# Side-chain swaps in a nanobody against a bacterial nucleotidyltransferase domain

The target is a bacterial polymerase beta nucleotidyltransferase domain-containing protein, and the binder is a nanobody.

Target sequence: MDFGLKEFDLSYIIKKVSEFNEIEKAVIFGSRAKGNYKAGSDIDIAIMGDKVNFDVMSKLHSLLEDRGPLPYLFDIIDYTHLNHDELKAHIDRVGKVIYEKTVSNEKE

Starting binder: EVQLVESGGGLVQPGGSLRLSCAASGFTRRIFLMAWFRQAPGKEREFVAESIRGFDARYGASVVGRFTMSRDDSKNTVYLQMNSLRAEDTAVYYCAAVTRFYSPNGPYYWGQGTLVTVSS

Co-folded model of the target and the binder:
Amino acid sequence: MDFGLKEFDLSYIIKKVSEFNEIEKAVIFGSRAKGNYKAGSDIDIAIMGDKVNFDVMSKLHSLLEDRGPLPYLFDIIDYTHLNHDELKAHIDRVGKVIYEKTVSNEKE
Amino acid sequence: EVQLVESGGGLVQPGGSLRLSCAASGFTRRIFLMAWFRQAPGKEREFVAESIRGFDARYGASVVGRFTMSRDDSKNTVYLQMNSLRAEDTAVYYCAAVTRFYSPNGPYYWGQGTLVTVSS
């Protein structure tokens, strides 16, 4: 799965997401998951986890867009805590999992 | 500079209609979500409507069926059509926008508000 991204760029995203214990799963959705992206398309990411909060969201966004080496804009969704059933159903249907924390996840 | 400017508020009789507008300017990236909230004197701010790009608008229970949210992409403007207005719809109506990330508590950019008064 490449979402129109270089292998290095996707690996960077996955690594940064994995640095947060609060994040149990991350999913790319939107045009990059559907395959109808343009070169300048945003990267839409849904993150899941009961402990995900405003601080996690803000820090992750900053690591991906502001402080990182990547040339993309990111829109990040707190899937677990949002009350928007239609958006959640859309993400469930078209989203592609890029990261899932395991019970023996000590590799970081 | 980022701005959200509401307009279209005013005095209207019960049963009447108003259309509110919110023009967004100065945003250097896509706006993920646009929303309407309202606040009556002495009460907490209440969710009215939201529109996420690519999805049907979602409405608060007190306004569903009477209010309709729409957008004009050519003007970077969203609208709130308010029909069958009641006295309890009297409030300052605020436009809000979300970029970067979306969580239950924001972050929202806020407009200054436009007053709607429903009165005989």

The site centres on a target strand running from Leu73 to Asp78. On one side lies a helical face bearing Phe54, Met57, Ser58, His61, Glu65 and Asp66; on the other lies the stretch from His81 to His90. The binder's CDR3 makes backbone hydrogen bonds with the strand, CDR1 reaches acidic residues nearby, and CDR2 meets the region around target His84 and Glu86.

All structures and binding effects described here are computed, not measured. Residues are numbered sequentially along each chain, not by an antibody scheme, and every swap is in the binder.

## Ser103Thr

Ser103, in CDR3, only grazes target Phe54 and Asp78. Predicted affinity after Ser103Thr stands above that of the starting design. Threonine rests against target Met57 and Asp78, and binder Arg100 gains a salt bridge to target Glu65. The added methyl group probably fills space beside the methionine while preserving the hydroxyl. This mutant becomes the best design so far.

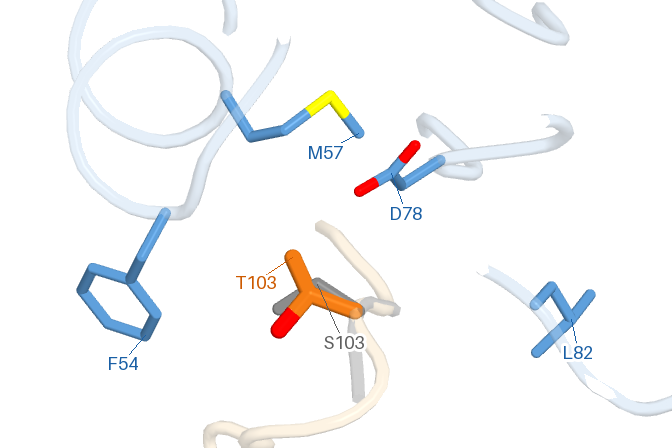
Ser103Thr beside target Phe54, Met57, Asp78 and Leu82, with the old side chain gray, the new one orange and target residues blue. In every panel, a dashed line is a polar contact in that particular model; a bond that most other predictions lack is treated as absent in the text.

## Glu50Ala and Thr103Asp

Glu50, in CDR2, starts out hydrogen-bonded to target His84, while Thr103 lies against target Met57 and Asp78. If we introduce Glu50Ala and Thr103Asp, the prediction is much looser binding. No reliable pose emerges, so new contacts cannot be read. Alanine cannot make the side-chain hydrogen bond, and aspartate would place a negative charge near Asp78; either could be responsible. Neither swap is kept.

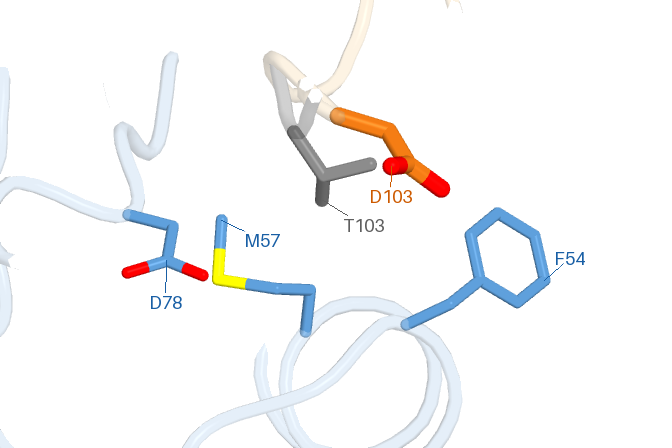
Thr103Asp with target Phe54, Met57 and Asp78.

## Tyr102Phe

Tyr102, in CDR3, makes backbone hydrogen bonds with target Ile76 and Asp78 and leans on Leu82. With Tyr102Phe, computed binding comes out about equal to that of the best design so far. Phenylalanine preserves these interactions and also touches target Ile77 and His84. The hydroxyl appears dispensable, as suits a residue that hydrogen-bonds through its backbone. The swap is not adopted on its own.

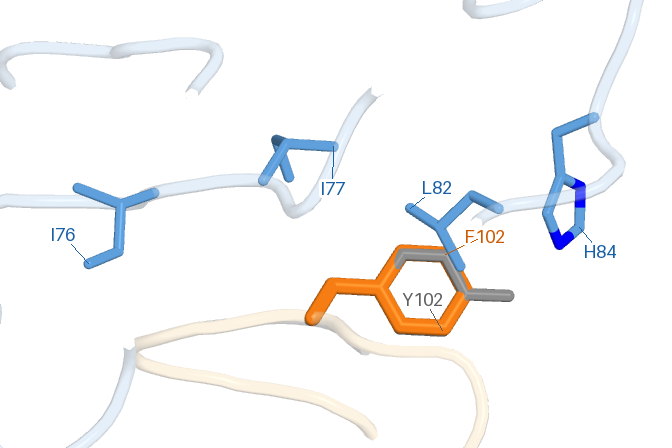
Tyr102Phe with target Ile76, Ile77, Leu82 and His84.

## Asp56Ser and Tyr102Phe

Asp56, in CDR2, sits close to the like charge of target Glu86, and Tyr102 holds the strand and Leu82 as before. Bearing Asp56Ser and Tyr102Phe, the binder is predicted to bind the target more strongly. Ser56 forms both backbone and side-chain hydrogen bonds with Glu86, while Phe102 keeps the tyrosine's contacts. Since Tyr102Phe alone makes little difference, the gain probably comes from serine, which replaces repulsion with hydrogen bonding. Both swaps join Thr103 in the best design so far.

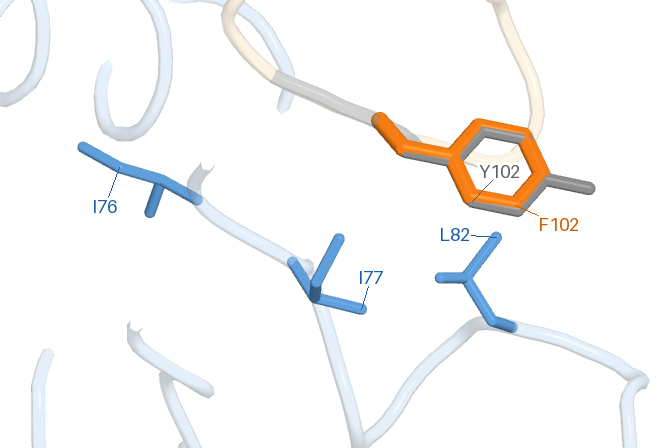
Tyr102Phe with target Ile76, Ile77 and Leu82.

## Arg100Lys

Arg100, in CDR3, lies against target His61, forms salt bridges with Glu65 and Asp66, and bonds backbone to backbone with Ile76. When it comes to Arg100Lys, modelled binding stays about where it was. Lysine retains the His61 contact and the backbone bond but loses the salt bridges, which suggests that these bridges contribute little. Arginine stays.

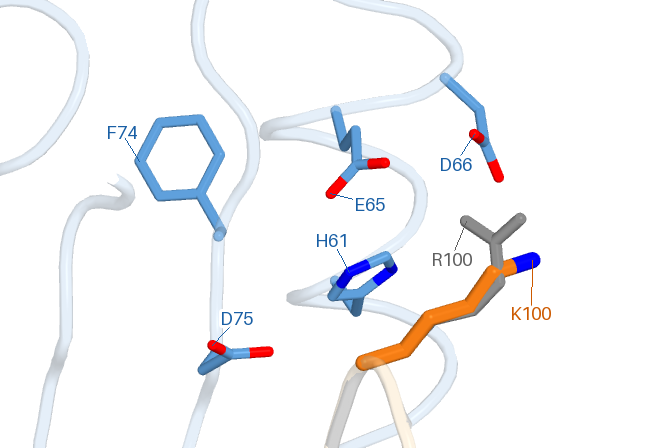
Arg100Lys with target His61, Glu65, Asp66, Phe74 and Asp75.

## Arg58Lys

Arg58, in CDR2, hydrogen-bonds to the backbone of target Asn83 and rests on His84. Carrying Arg58Lys, the nanobody is expected to bind much like the best design so far. Lysine reproduces both interactions, so a long side chain ending in a hydrogen-bond donor seems sufficient. The swap is not carried forward.

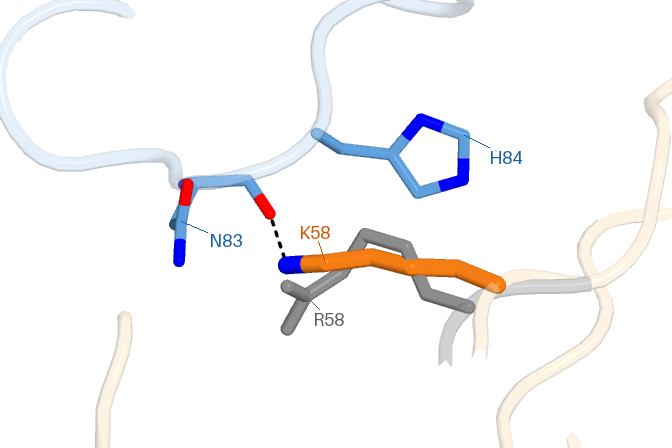
Arg58Lys with target Asn83 and His84.

## Ser56Gly and Phe102Tyr

Ser56 hydrogen-bonds to target Glu86, and Phe102 engages target Ile76, Asp78 and Leu82. Predicted affinity after Ser56Gly and Phe102Tyr stands below that of the best design so far. Tyr102 makes the same contacts as phenylalanine, but Gly56 keeps only the backbone bond to Glu86, and binder Arg58 loses its contact with target His84.

Given the earlier equivalence of the two rings, glycine is the likelier cause. This suggests that serine does more than remove a charge: its hydroxyl bonds to the target, and it may leave the loop less flexible than glycine does. Both swaps are dropped.

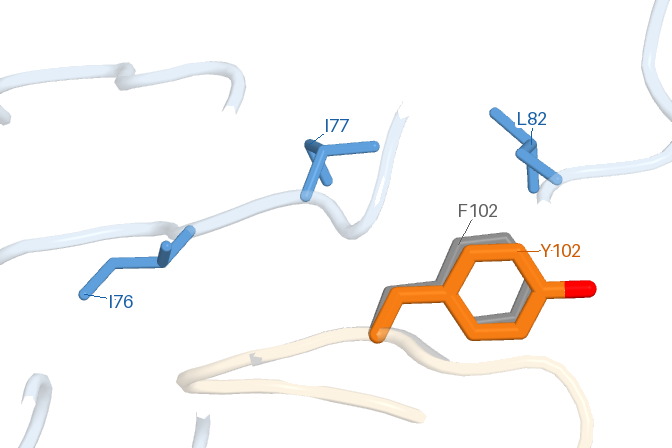
Phe102Tyr with target Ile76, Ile77 and Leu82.

## Arg29Pro and Phe32Gly

In CDR1, Arg29 forms salt bridges with target Glu65 and Asp75, touches Leu73 and hydrogen-bonds to the backbone of Phe74. Phe32 covers target Ile77. Introducing Arg29Pro and Phe32Gly gives far looser predicted binding, and the complex cannot be modelled with confidence. The pair removes a positive charge and a hydrophobic ring, and both proline and glycine could reshape the loop. Their effects cannot be separated, and neither is retained.

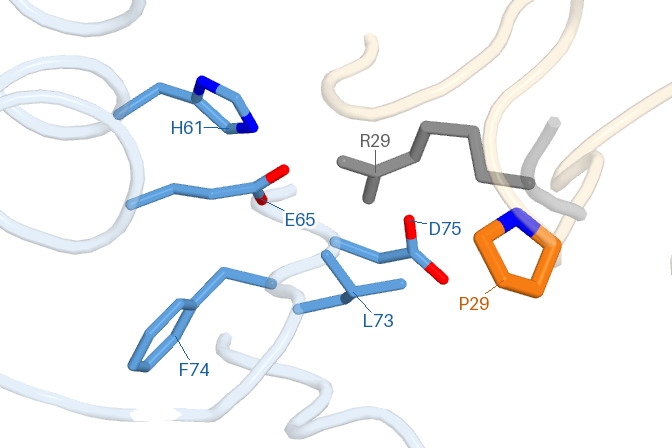
Arg29Pro with target His61, Glu65, Leu73, Phe74 and Asp75.

## Phe32Met and Phe55Val

Phe32 covers target Ile77, while Phe55, in CDR2, lies across target Glu86, Leu87 and His90. With Phe32Met and Phe55Val, computed binding comes out roughly level with that of the best design so far. Met32 touches Ile77 and also Asp75, and Val55 keeps the same partners as the ring. Binder Ile52 gains contact with target Leu87, whereas Ser56 loses its backbone bond to Glu86. Both positions seem to accept nonaromatic hydrophobic residues, although opposing effects could cancel. The phenylalanines remain.

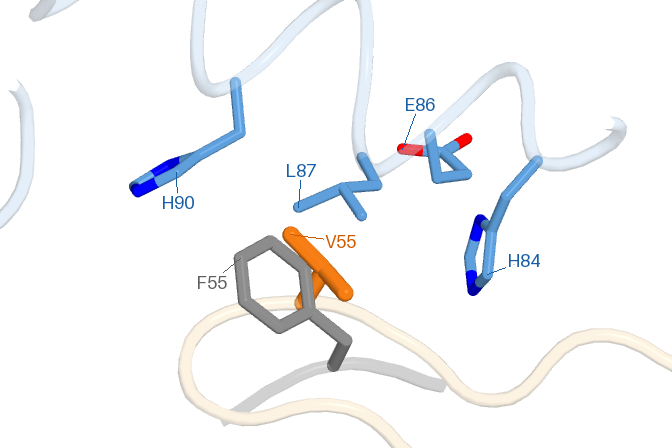
Phe55Val with target His84, Glu86, Leu87 and His90.

## Ile52Tyr

Ile52, in CDR2, rests against target His84. Bearing Ile52Tyr, the binder is modelled to bind less strongly. Tyrosine reaches target Leu82 and Leu87 as well as His84, while binder Arg29 loses contact with target Leu73. The broader local contact does not explain the decline, though the bulkier ring may shift how the nanobody sits. Isoleucine is kept.

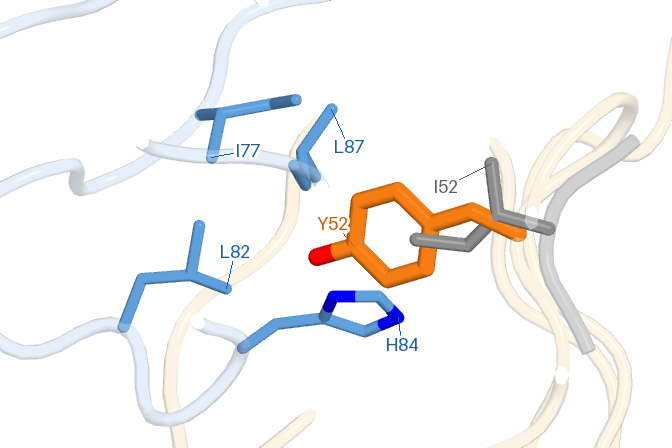
Ile52Tyr with target Ile77, Leu82, His84 and Leu87.

## Arg29Tyr and Pro107Phe

Arg29 links target Glu65, Leu73, Phe74 and Asp75, and Pro107, in CDR3, sits against target Phe54. With Arg29Tyr and Pro107Phe, predicted binding gets much worse. Tyr29 touches Glu65 and hydrogen-bonds to Asp66 but makes no salt bridges, and Phe107 only brushes Phe54. Binder Arg100 also loses its salt bridges, though Thr103 gains a hydrogen bond to target Asp78. Lost charge pairing at position 29 and poorer packing at 107 are both plausible causes. Neither swap is adopted.

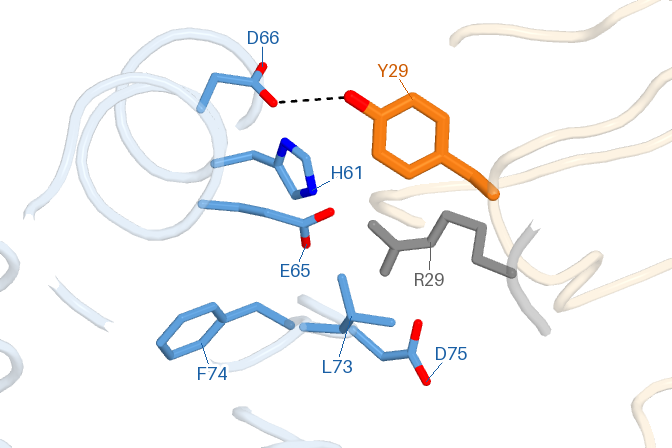
Arg29Tyr with target His61, Glu65, Asp66, Leu73, Phe74 and Asp75.

## Phe101Val

Phe101, in CDR3, nestles among target Phe54, Met57, Ser58, His61 and Ile76, between helix and strand. Carrying Phe101Val, the nanobody is expected to be a weaker binder than the best design so far. Valine keeps most of these neighbours but no longer reaches Ser58. Binder Arg100 loses its salt bridges, and new contacts from binder Phe55, Phe102 and Pro104 do not make up the difference. The smaller side chain probably underfills this largely hydrophobic pocket, and Phe101 stays.

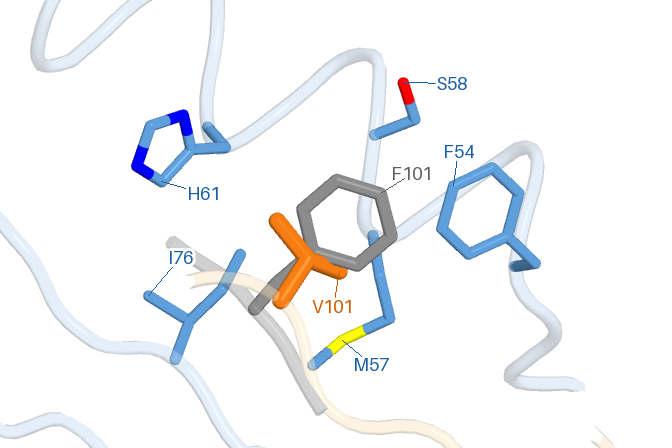
Phe101Val with target Phe54, Met57, Ser58, His61 and Ile76.

## Pro104Phe

Pro104, in CDR3, lies against target His81 and Leu82. Predicted affinity after Pro104Phe stands far below that of the best design so far. Despite its size, phenylalanine only skims His81 and loses Leu82. Binder Thr103 gains a hydrogen bond to target Asp78 but parts from Met57, and Arg100 loses its salt bridges. Proline probably both fits this surface and holds the loop in a shape that places its neighbours well. It is retained.

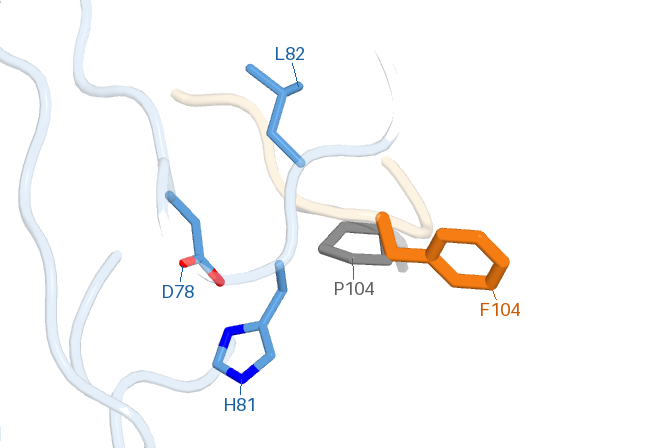
Pro104Phe with target Asp78, His81 and Leu82.

## Arg30Asn and Ile52His

Arg30, in CDR1, forms salt bridges with target Asp42, Asp44 and Asp75, while Ile52 touches target His84. If we introduce Arg30Asn and Ile52His, the model gives much looser binding. Asn30 makes only marginal contact with Asp42, and His52 touches His84 and Leu87. Removing a positive charge from this aspartate cluster is a plausible cause, but histidine may share the blame, since another ring at position 52 also lowers predicted affinity. Both swaps are discarded.

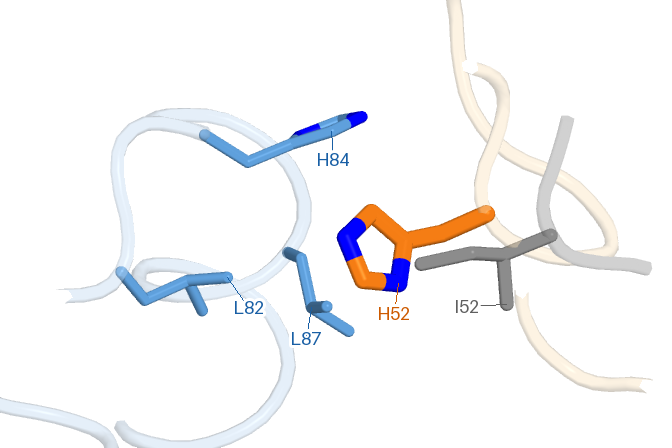
Ile52His with target Leu82, His84 and Leu87.

## Phe101Trp

Phe101 occupies the pocket lined by target Phe54, Met57, Ser58, His61 and Ile76. With Phe101Trp, computed binding comes out far weaker than for the best design so far. Tryptophan touches the same residues; elsewhere, binder Phe55 gains contact with target His84, and Arg100 loses its bridge to Glu65. These contacts do not account for so large a drop. Together with valine, the result suggests a pocket sensitive to size and shape, for which the indole is too bulky. The swap is not kept.

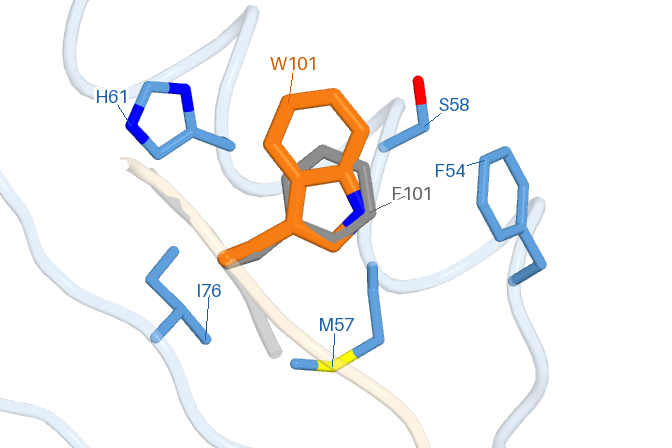
Phe101Trp with target Phe54, Met57, Ser58, His61 and Ile76.

## Phe101Thr and Phe102Tyr

Phe101 fills the pocket beside the target helix, and Phe102 engages target Ile76, Asp78 and Leu82. Bearing Phe101Thr and Phe102Tyr, the binder is predicted to bind much less strongly. Thr101 touches only target Met57 and His61, and binder Arg100 loses its bridge to Glu65. Tyr102 keeps the existing contacts and adds target Ile77. Because the ring exchange at 102 is about neutral by itself, threonine is the likely cause, being both small and polar for this pocket. Neither swap is carried forward.

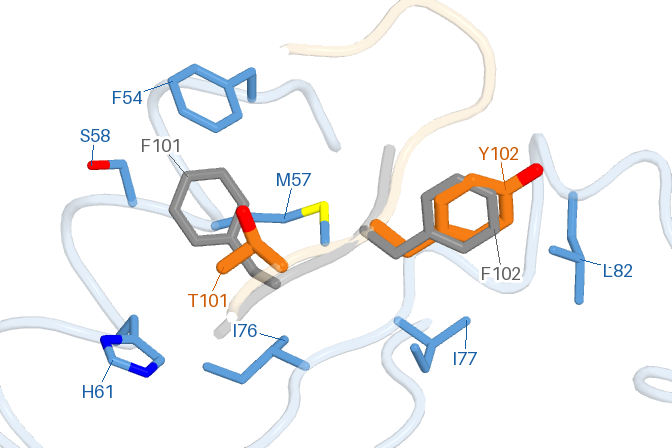
Phe101Thr and Phe102Tyr with target Phe54, Met57, Ser58, His61, Ile76, Ile77 and Leu82.

## The resulting design

The best design overall carries Asp56Ser, Tyr102Phe and Ser103Thr. Its predicted binding is far better than that of the start, although the modelled interface is only moderately confident.

Final binder: EVQLVESGGGLVQPGGSLRLSCAASGFTRRIFLMAWFRQAPGKEREFVAESIRGFSARYGASVVGRFTMSRDDSKNTVYLQMNSLRAEDTAVYYCAAVTRFFTPNGPYYWGQGTLVTVSS

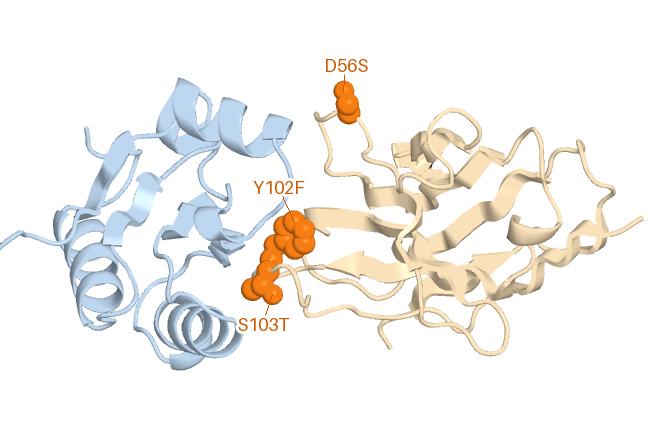
The whole final complex, with the target pale blue, the binder pale orange and the side chains that differ from the start as orange spheres.

## What the predictions favor

The predictions favor a CDR3 whose backbone, at binder positions 100 and 102, pairs with the target strand. Phenylalanine suits position 101, where smaller, polar and bulkier replacements all fare worse. Threonine at 103, against target Met57, and proline at 104, against target His81 and Leu82, complete this core.

In CDR2, they favor serine at 56, which hydrogen-bonds to target Glu86, over aspartate or glycine, and isoleucine at 52 over a bulky ring. In CDR1, they favor keeping Arg29 and Arg30 opposite the target's acidic residues. That advice, like keeping binder Pro107 and avoiding aspartate at 103, rests on paired swaps and is less certain.

There is more latitude elsewhere in the binder: arginine or lysine at 58 and 100, phenylalanine or tyrosine at 102, and, at least in combination, methionine at 32 with valine at 55. The changes to avoid are those that bring acid close to acid, strip positive charge from CDR1, alter the fit at 101, or put large rings in place of compact residues.